Reading a minibinder's interface with a UspA domain protein

The starting design is an 89-residue minibinder that lays its second helix and fourth strand against a UspA domain-containing protein from Eggerthellaceae. Every structure and binding effect here, however plausible, is computed rather than measured.

Target sequence: MKYKNILVPYDGSNPSKNALSTALEYVDLGVAGKVTAFFAAPIPQFETQDFLIAEQISGSQPLTPEQTAEMQRRYIEFHREKLAKDLGAVAEEAGNALVIAIGQGKPSKAILEYAHTHHIDLIVMGSRGLSAVAGVLGSVSYAVLRNAECPVMIER

Starting design: SSKTFSEVLEEAASKKVKLSAELSSEELVDFLMGVLEAVEKFIDEIPDKGSIDVEFDGYEYDIYKDGNRVRVVQTDSDGDVTVVNFKFQ

Backbone model:
């Protein structure tokens, strides 16, 4: 088996869907063992408002560390459920070969960190995301190509 | 008849304090998650420096976007207004 662990950054764009399809074909062909569909969720930072939260809860105070941690857990789970729903039948057909993972923060950094810590041996990703200009390599793809420690395949 | 200026201020202050005092830590997290879900549903429909007015999950939302910053004005069925500001990193 040539690739044990393939990582597919996935944001629901057509290039990311094509990248996932290609990676799952490698599983069907016996070339790959596992595919991870990965989304880097943004980190919301709440700003205080005089009118939002009274003095006790504080409209001008940040969330407590405990509230922040719980918000992060719920926001990650929200994105996991959204990704699972978007994958739908694809996830059911792939079974245990497909893993869903949610990272946090800047996408390129989250992708590279996940790839390092989980011993990803191939990254398959689209050339651009949802908002990218056609024919231009997106900033996330460019950063991953520059810094990855494993092969990177760009799917169009 | 008419209300004095002091009475209006006292009523406004009392309403703010009463609403805040009724939220537990879990209720605040639930509230903010509801706001985030509304934003996630509609944010891609909003041009930069623009806004949208929508109804979602029993609330009216006015969502304004400026770069990575978002302002949400939520109005409930009683007409009570709450403002949430945040940014995405």
């Amino acid at each position: 088996m040539k690739y044990k662990n393939i990582l597919v950054p996935y944001d629901g764009s057509n290039p990311s869907k094509n990248a996932l399809s290609t990676a799952l074909e490698y599983v069907d062909l016996g070339v790959a063992g596992k595919v991870t569909a990965f989304f880097a969720a943004p980190i919301p930072q709440f700003e205080t408002q005089d009118f939002l939260i009274a003095e006790q809860i504080s409209g001008s105070q940040p969330l407590t560390p405990e509230q922040t941690a719980e918000m992060q857990r719920r926001y990650i789970e929200f994105h996991r459920e959204k990704l699972a729903k978007d994958l739908g039948a694809v996830a059911e057909e792939a079974g245990n070969a497909l893993v869903i993972a949610i990272g946090q923060g800047k996408p390129s950094k989250a992708i590279l960190e996940y790839a390092h810590t989980h011993h990803i041996d191939l990254i398959v990703m689209g050339s651009r995301g949802l908002s990218a200009v056609a024919g231009v390599l997106g900033s996330v793809s460019y950063a991953v190509l520059r810094n990855a420690e494993c092969p990177v395949m760009i799917e169009r | 008849s008419s209300k004095t200026f002091s009475e209006v201020l006292e009523e406004a202050a009392s309403k703010k304090v009463k609403l805040s005092a009724e939220l537990s830590s879990e209720e605040l997290v639930d509230f903010l998650m509801g706001v985030l879900e509304a934003v996630e549903k509609f944010i891609d429909e909003i041009p930069d420096k623009g806004s949208i007015d929508v109804e979602f999950d029993g609330y009216e939302y006015d969502i304004y976007k400026d770069g990575n910053r978002v302002r949400v004005v939520q109005t409930d069925s009683d007409g009570d207004v709450t403002v949430v500001n945040f940014k995405f990193q």

Along the binder's helix, Val29, Leu32, Met33 and Leu36 cover a largely hydrophobic target surface that includes Phe46, Leu63, Met71 and Tyr75. The binder's strand and tail make backbone hydrogen bonds with target Ile43, Gln45 and Glu47. All mutations are in the binder, and each variant is built on, and compared with, the best design so far.

In the second helix, binder Glu40 hydrogen-bonds to target Tyr75 and rests against it and Phe78. Binder Arg71, in the third strand, has no lasting target contact. What does E40D/R71V do to the bound state?

Prediction: The bound state is stabilised, and both mutations are carried forward. Asp40 gives up target Tyr75, keeps Phe78 and forms a salt bridge with Lys82. The shorter acid may be better placed for that lysine, though either mutation could supply the gain.

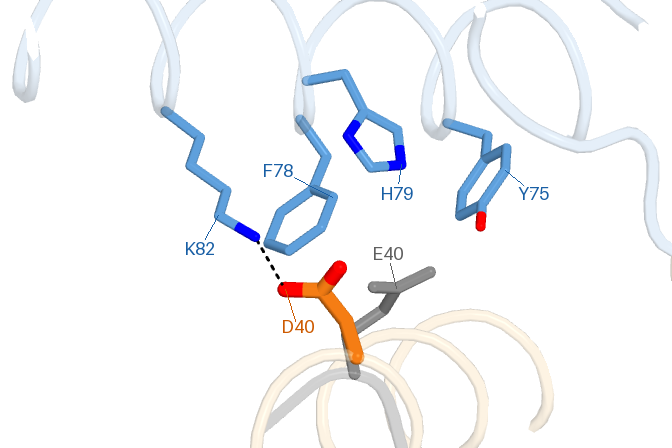
E40D beside target Tyr75, Phe78, His79 and Lys82, with the old side chain gray, the new one orange and target residues blue. In every panel, a dashed line is a polar contact in that particular model; the description keeps to bonds found in a majority of the models.

Binder Glu37, on the same helix, leans on target Phe78. If we introduce E37F, does binding go down?

Prediction: Yes, it drops, so Glu37 stays. Phe37 still meets target Phe78, and binder Arg69 gains a salt bridge to target Asp50. Perhaps this position is exposed enough to prefer a charged side chain to a ring.

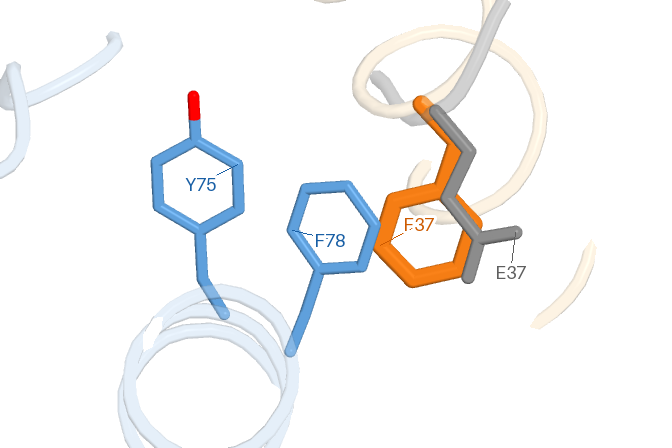
E37F with target Tyr75 and Phe78.

Neither binder Phe5, in the first helix, nor Lys18, in the following loop, steadily touches the target. F5T/K18H: keep or toss?

Prediction: Either, as binding is about the same, and the pair is not carried forward. Neither new residue engages the target, while binder Asn85 trades a backbone hydrogen bond with target Glu47 for one with Asp50.

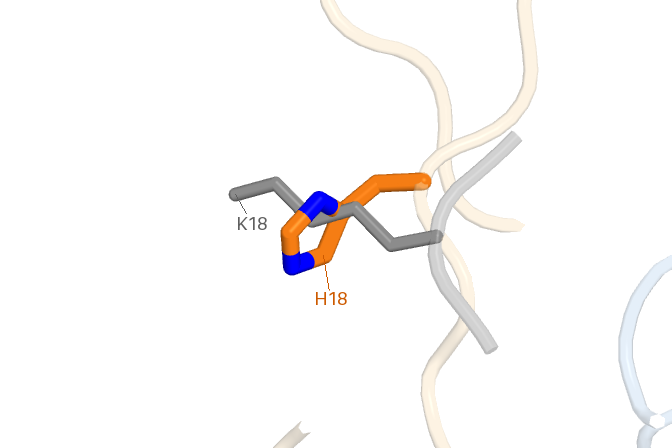
K18H, with no target residue near enough to be drawn.

Binder Ala21, in that loop, and Val70, in the third strand, also lack steady target contacts. Does A21S/V70F strengthen, weaken or preserve binding?

Prediction: It strengthens binding, by this estimate, and both mutations are kept. Neither new residue holds on to the target. Binder Lys87 gains contact with target Gln45 and binder Phe86 loses target Pro44, which hardly explains the improvement.

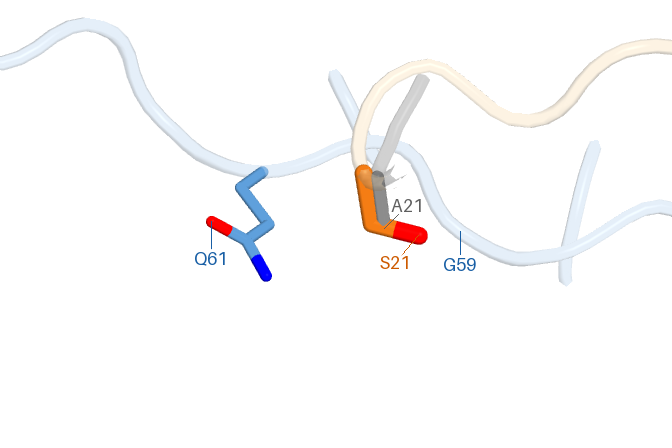
A21S with target Gly59 and Gln61.

Binder Leu32 nestles among target Phe46, Leu63 and Met71. The binder's terminal Gln89 touches target Ile43 and Gln45, pairing backbones with the former. Is L32W/Q89H better, worse or a tie?

Prediction: Worse, and the pair is set aside. Trp32 loses target Met71, and His89 keeps the backbone bond to target Ile43 but stops packing against it. Tryptophan may be too bulky for the leucine's place, although the histidine could share the blame.

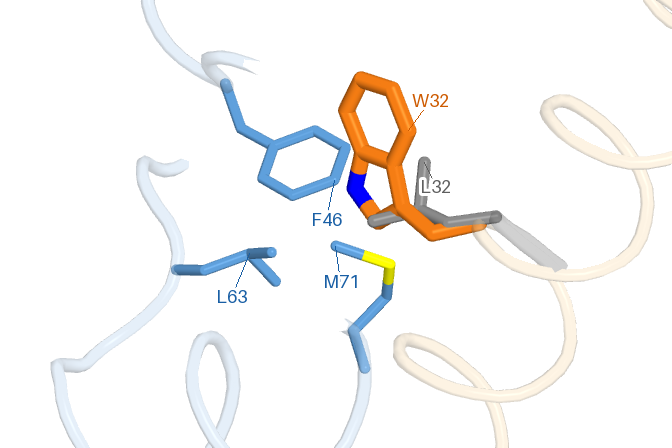
L32W with target Phe46, Leu63 and Met71.

Binder Leu9, in the first helix, has no steady partner on the target, while Leu32 occupies the hydrophobic cluster just described. How does L9P/L32D affect the bound state?

Prediction: It is destabilised, so both leucines remain. Pro9 reaches target Phe51, but Asp32 retains only target Phe46. Burying a charge is costly and proline disrupts helices, so either could be responsible.

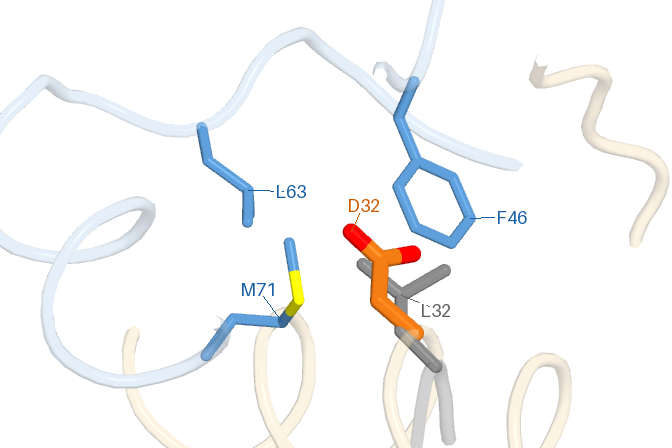
L32D with target Phe46, Leu63 and Met71.

Binder Glu37 lies against target Phe78, and binder Val71 makes no regular contact. Does binding fall with E37W/V71Y?

Prediction: Yes, it falls sharply, and neither mutation is kept. Trp37 still touches target Phe78 and Tyr71 finds no partner, so the contacts do not explain the loss. It agrees with E37F in suggesting that rings suit position 37 poorly, but Tyr71 may contribute.

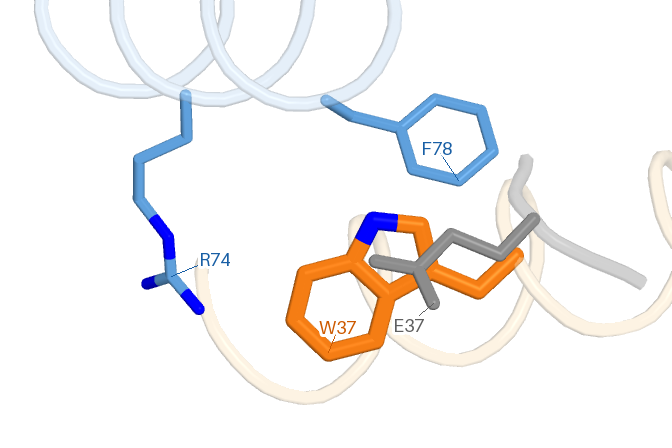
E37W with target Arg74 and Phe78.

Binder Ser20, in the loop, only grazes target Ser60. Should we keep or toss S20K?

Prediction: Keep it, because modelled binding improves. Lys20 forms a salt bridge with target Glu55, hydrogen-bonds to the backbones of Ser58 and Gly59, and lies along Gln61. The binder resettles, bringing its Phe5 onto target Ile53 and its Leu9 onto target Ala54 and Ile57. The long, positive side chain probably anchors this stretch of the target, letting a second hydrophobic patch form.

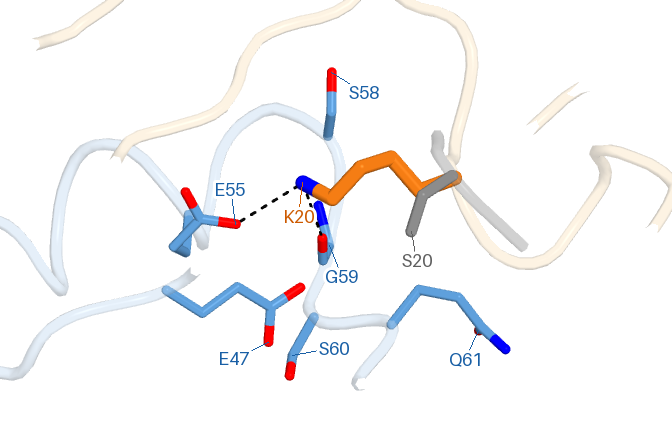
S20K with target Glu55, Ser58, Gly59, Ser60 and Gln61.

In the third strand, binder Arg69 now pairs with target Asp50 and touches Phe51. In the fourth, binder Asn85 hydrogen-bonds with target Glu47, Thr48, Phe51 and Glu55. Would R69V/N85R strengthen, weaken or preserve binding?

Prediction: It weakens binding greatly and is discarded. Val69 loses touch with the target. Arg85 keeps the backbone bond to target Glu47 and adds a salt bridge there, but the other hydrogen bonds vanish, and the binder shifts, losing first-helix contacts. A new charge pair apparently cannot make up for the combined losses.

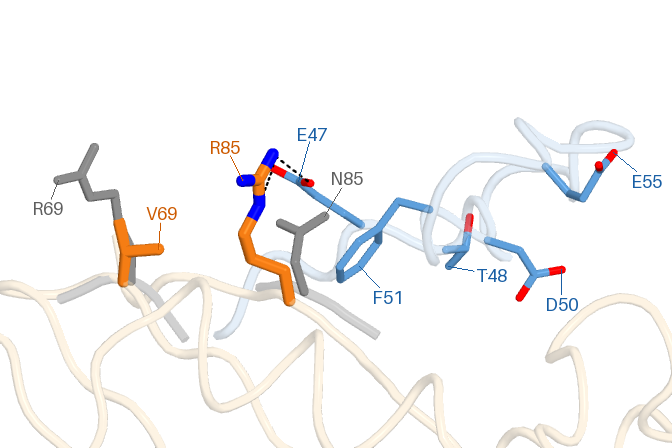
R69V/N85R with target Glu47, Thr48, Asp50, Phe51 and Glu55.

Binder Lys20 holds target Glu55 and the nearby loop, while binder Phe86, in the fourth strand, sits against target Phe46. Does K20R/F86V come out better, worse or tied?

Prediction: Far worse, so the best design so far stands. Arg20 bonds to the backbone of target Gln61 and Pro62 but misses Glu55. Val86 touches target Pro44 and Phe46, and the binder moves, again shedding first-helix contacts. Positive charge alone may not suffice at position 20, though removing the ring at 86 could matter as much.

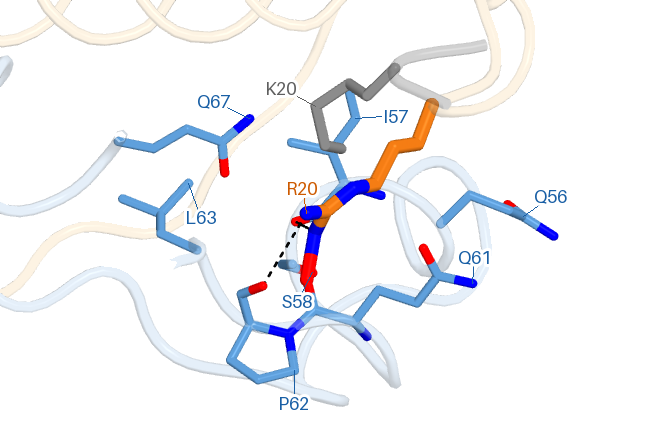
K20R with target Ser58, Gln61, Pro62 and their neighbours.

Binder Lys20 keeps its links to target Glu55, Ser58, Gly59 and Gln61 in the best design so far. What is the impact of K20L alone on the bound state?

Prediction: The complex is destabilised, and lysine stays. Leu20 touches only target Thr48, and the binder's first helix lets go of target Ile53, Ala54 and Ile57. This single mutation supports the idea that lysine's polar contacts help hold that patch together.

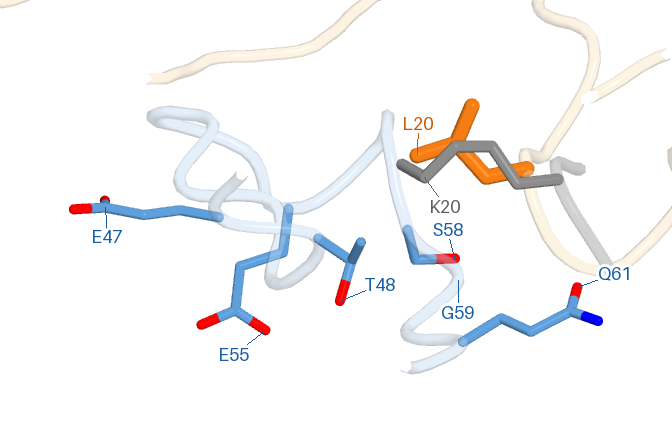
K20L with target Thr48, Glu55, Ser58, Gly59 and Gln61.

Binder Asp40 touches target Phe78 and pairs with Lys82, while binder Gln89 holds target Ile43. If we make D40F/Q89L, does binding decline?

Prediction: Yes, it declines, and the pair is dropped. Phe40 meets target Pro42, Tyr75, Phe78 and His79, and Leu89 keeps target Ile43 while adding Gln45. However, the salt bridge goes and the binder shifts at the expense of first-helix contacts, which may outweigh the extra packing.

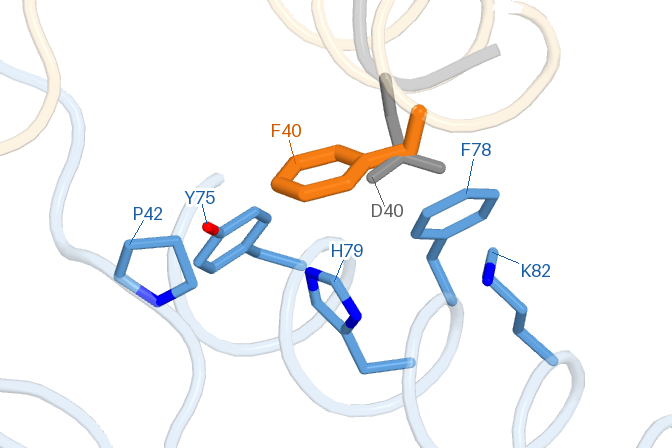
D40F with target Pro42, Tyr75, Phe78, His79 and Lys82.

In the loop, binder Val17 rests on target Ile57 and Ser58, while binder Phe86 meets target Phe46. Is V17L/F86V one to keep or to toss?

Prediction: Toss it, as computed binding worsens greatly. Leu17 merely brushes target Leu52, Val86 touches target Pro44 and Phe46, and the repositioned binder loses first-helix packing. Both variants containing F86V fare very badly, which suggests that the ring matters, though neither isolates it.

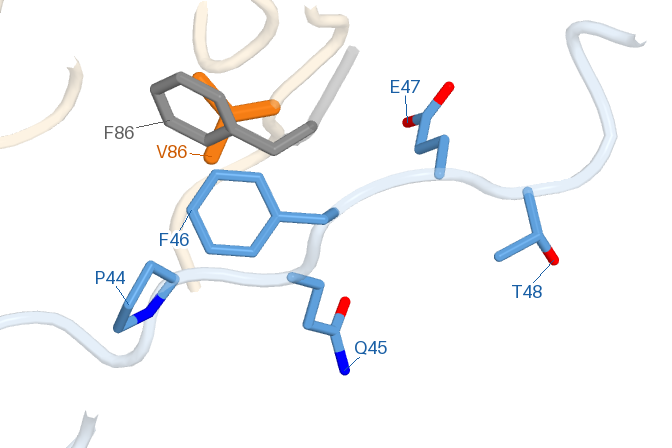
F86V with target Pro44, Gln45, Phe46, Glu47 and Thr48.

Along the fourth strand, binder Phe86 contacts target Phe46, and binder Phe88 covers target Pro42 and Pro44. What is your estimate for F86W/F88I: stronger, weaker or preserved binding?

Prediction: Much weaker, so both phenylalanines stay. Trp86 still reaches target Phe46, but Ile88 has no steady contact, and the binder shifts and loses first-helix contacts. Aromatic rings stack well on prolines, so uncovering them is a plausible cause, as is the added bulk at 86.

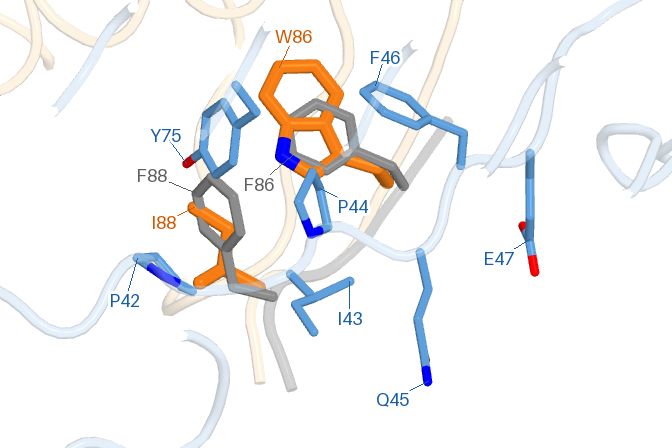
F86W/F88I with target Pro42, Pro44, Phe46 and their neighbours.

On the same strand, binder Val84 touches target Phe46, and binder Phe88 lies over the target's prolines. How would you tag V84H/F88W: better, worse or tie?

Prediction: Worse, and it is not adopted. Trp88 preserves contact with target Pro42 and Pro44, whereas His84 leaves target Phe46 and only skims Glu55. The milder loss fits a preference for a ring at 88, but the accompanying mutations differ, so this remains an inference.

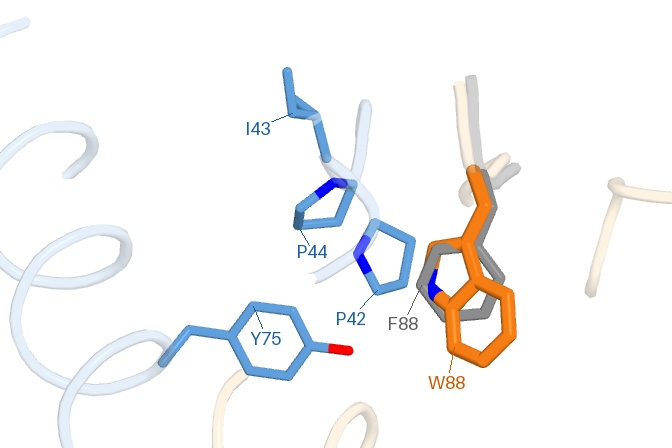
F88W with target Pro42, Ile43, Pro44 and Tyr75.

The best design overall carries S20K/A21S/E40D/V70F/R71V. It is predicted to bind far better than the starting design, with a confidently modelled interface.

Final design: SSKTFSEVLEEAASKKVKLKSELSSEELVDFLMGVLEAVDKFIDEIPDKGSIDVEFDGYEYDIYKDGNRFVVVQTDSDGDVTVVNFKFQ

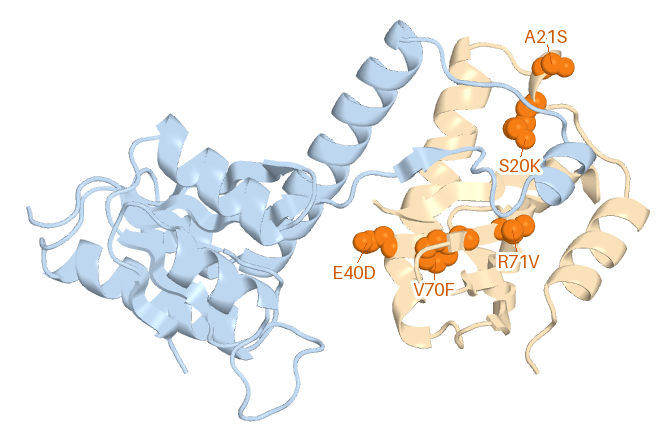
The whole final complex, with the target pale blue, the binder pale orange and the side chains that differ from the start as orange spheres.

For this target, the predictions favor a binder helix with medium-sized hydrophobic side chains at 29, 32, 33 and 36, covering target Phe46, Leu63, Met71 and Tyr75. Acids border that face: binder Asp30 and Asp40 pair with target Arg74 and Lys82, and glutamate is preferred to an aromatic at binder position 37. They also favor a strand that pairs with the target's backbone, with binder Val84 and Phe86 on target Phe46, a ring at 88 over the target's prolines, and a compact hydrogen-bonding asparagine at 85.

Binder Lys20 and Arg69 meet target Glu55 and Asp50, while binder Phe5, Leu9, Val17 and Val71 cover the patch formed by target Phe51, Ile53, Ala54 and Ile57. The predictions argue against replacing Lys20 and, less certainly because those mutations come in pairs, against bulk or charge at 32, small side chains at 86 or 88, and trading the salt bridges at 40 or 69 for hydrophobic residues.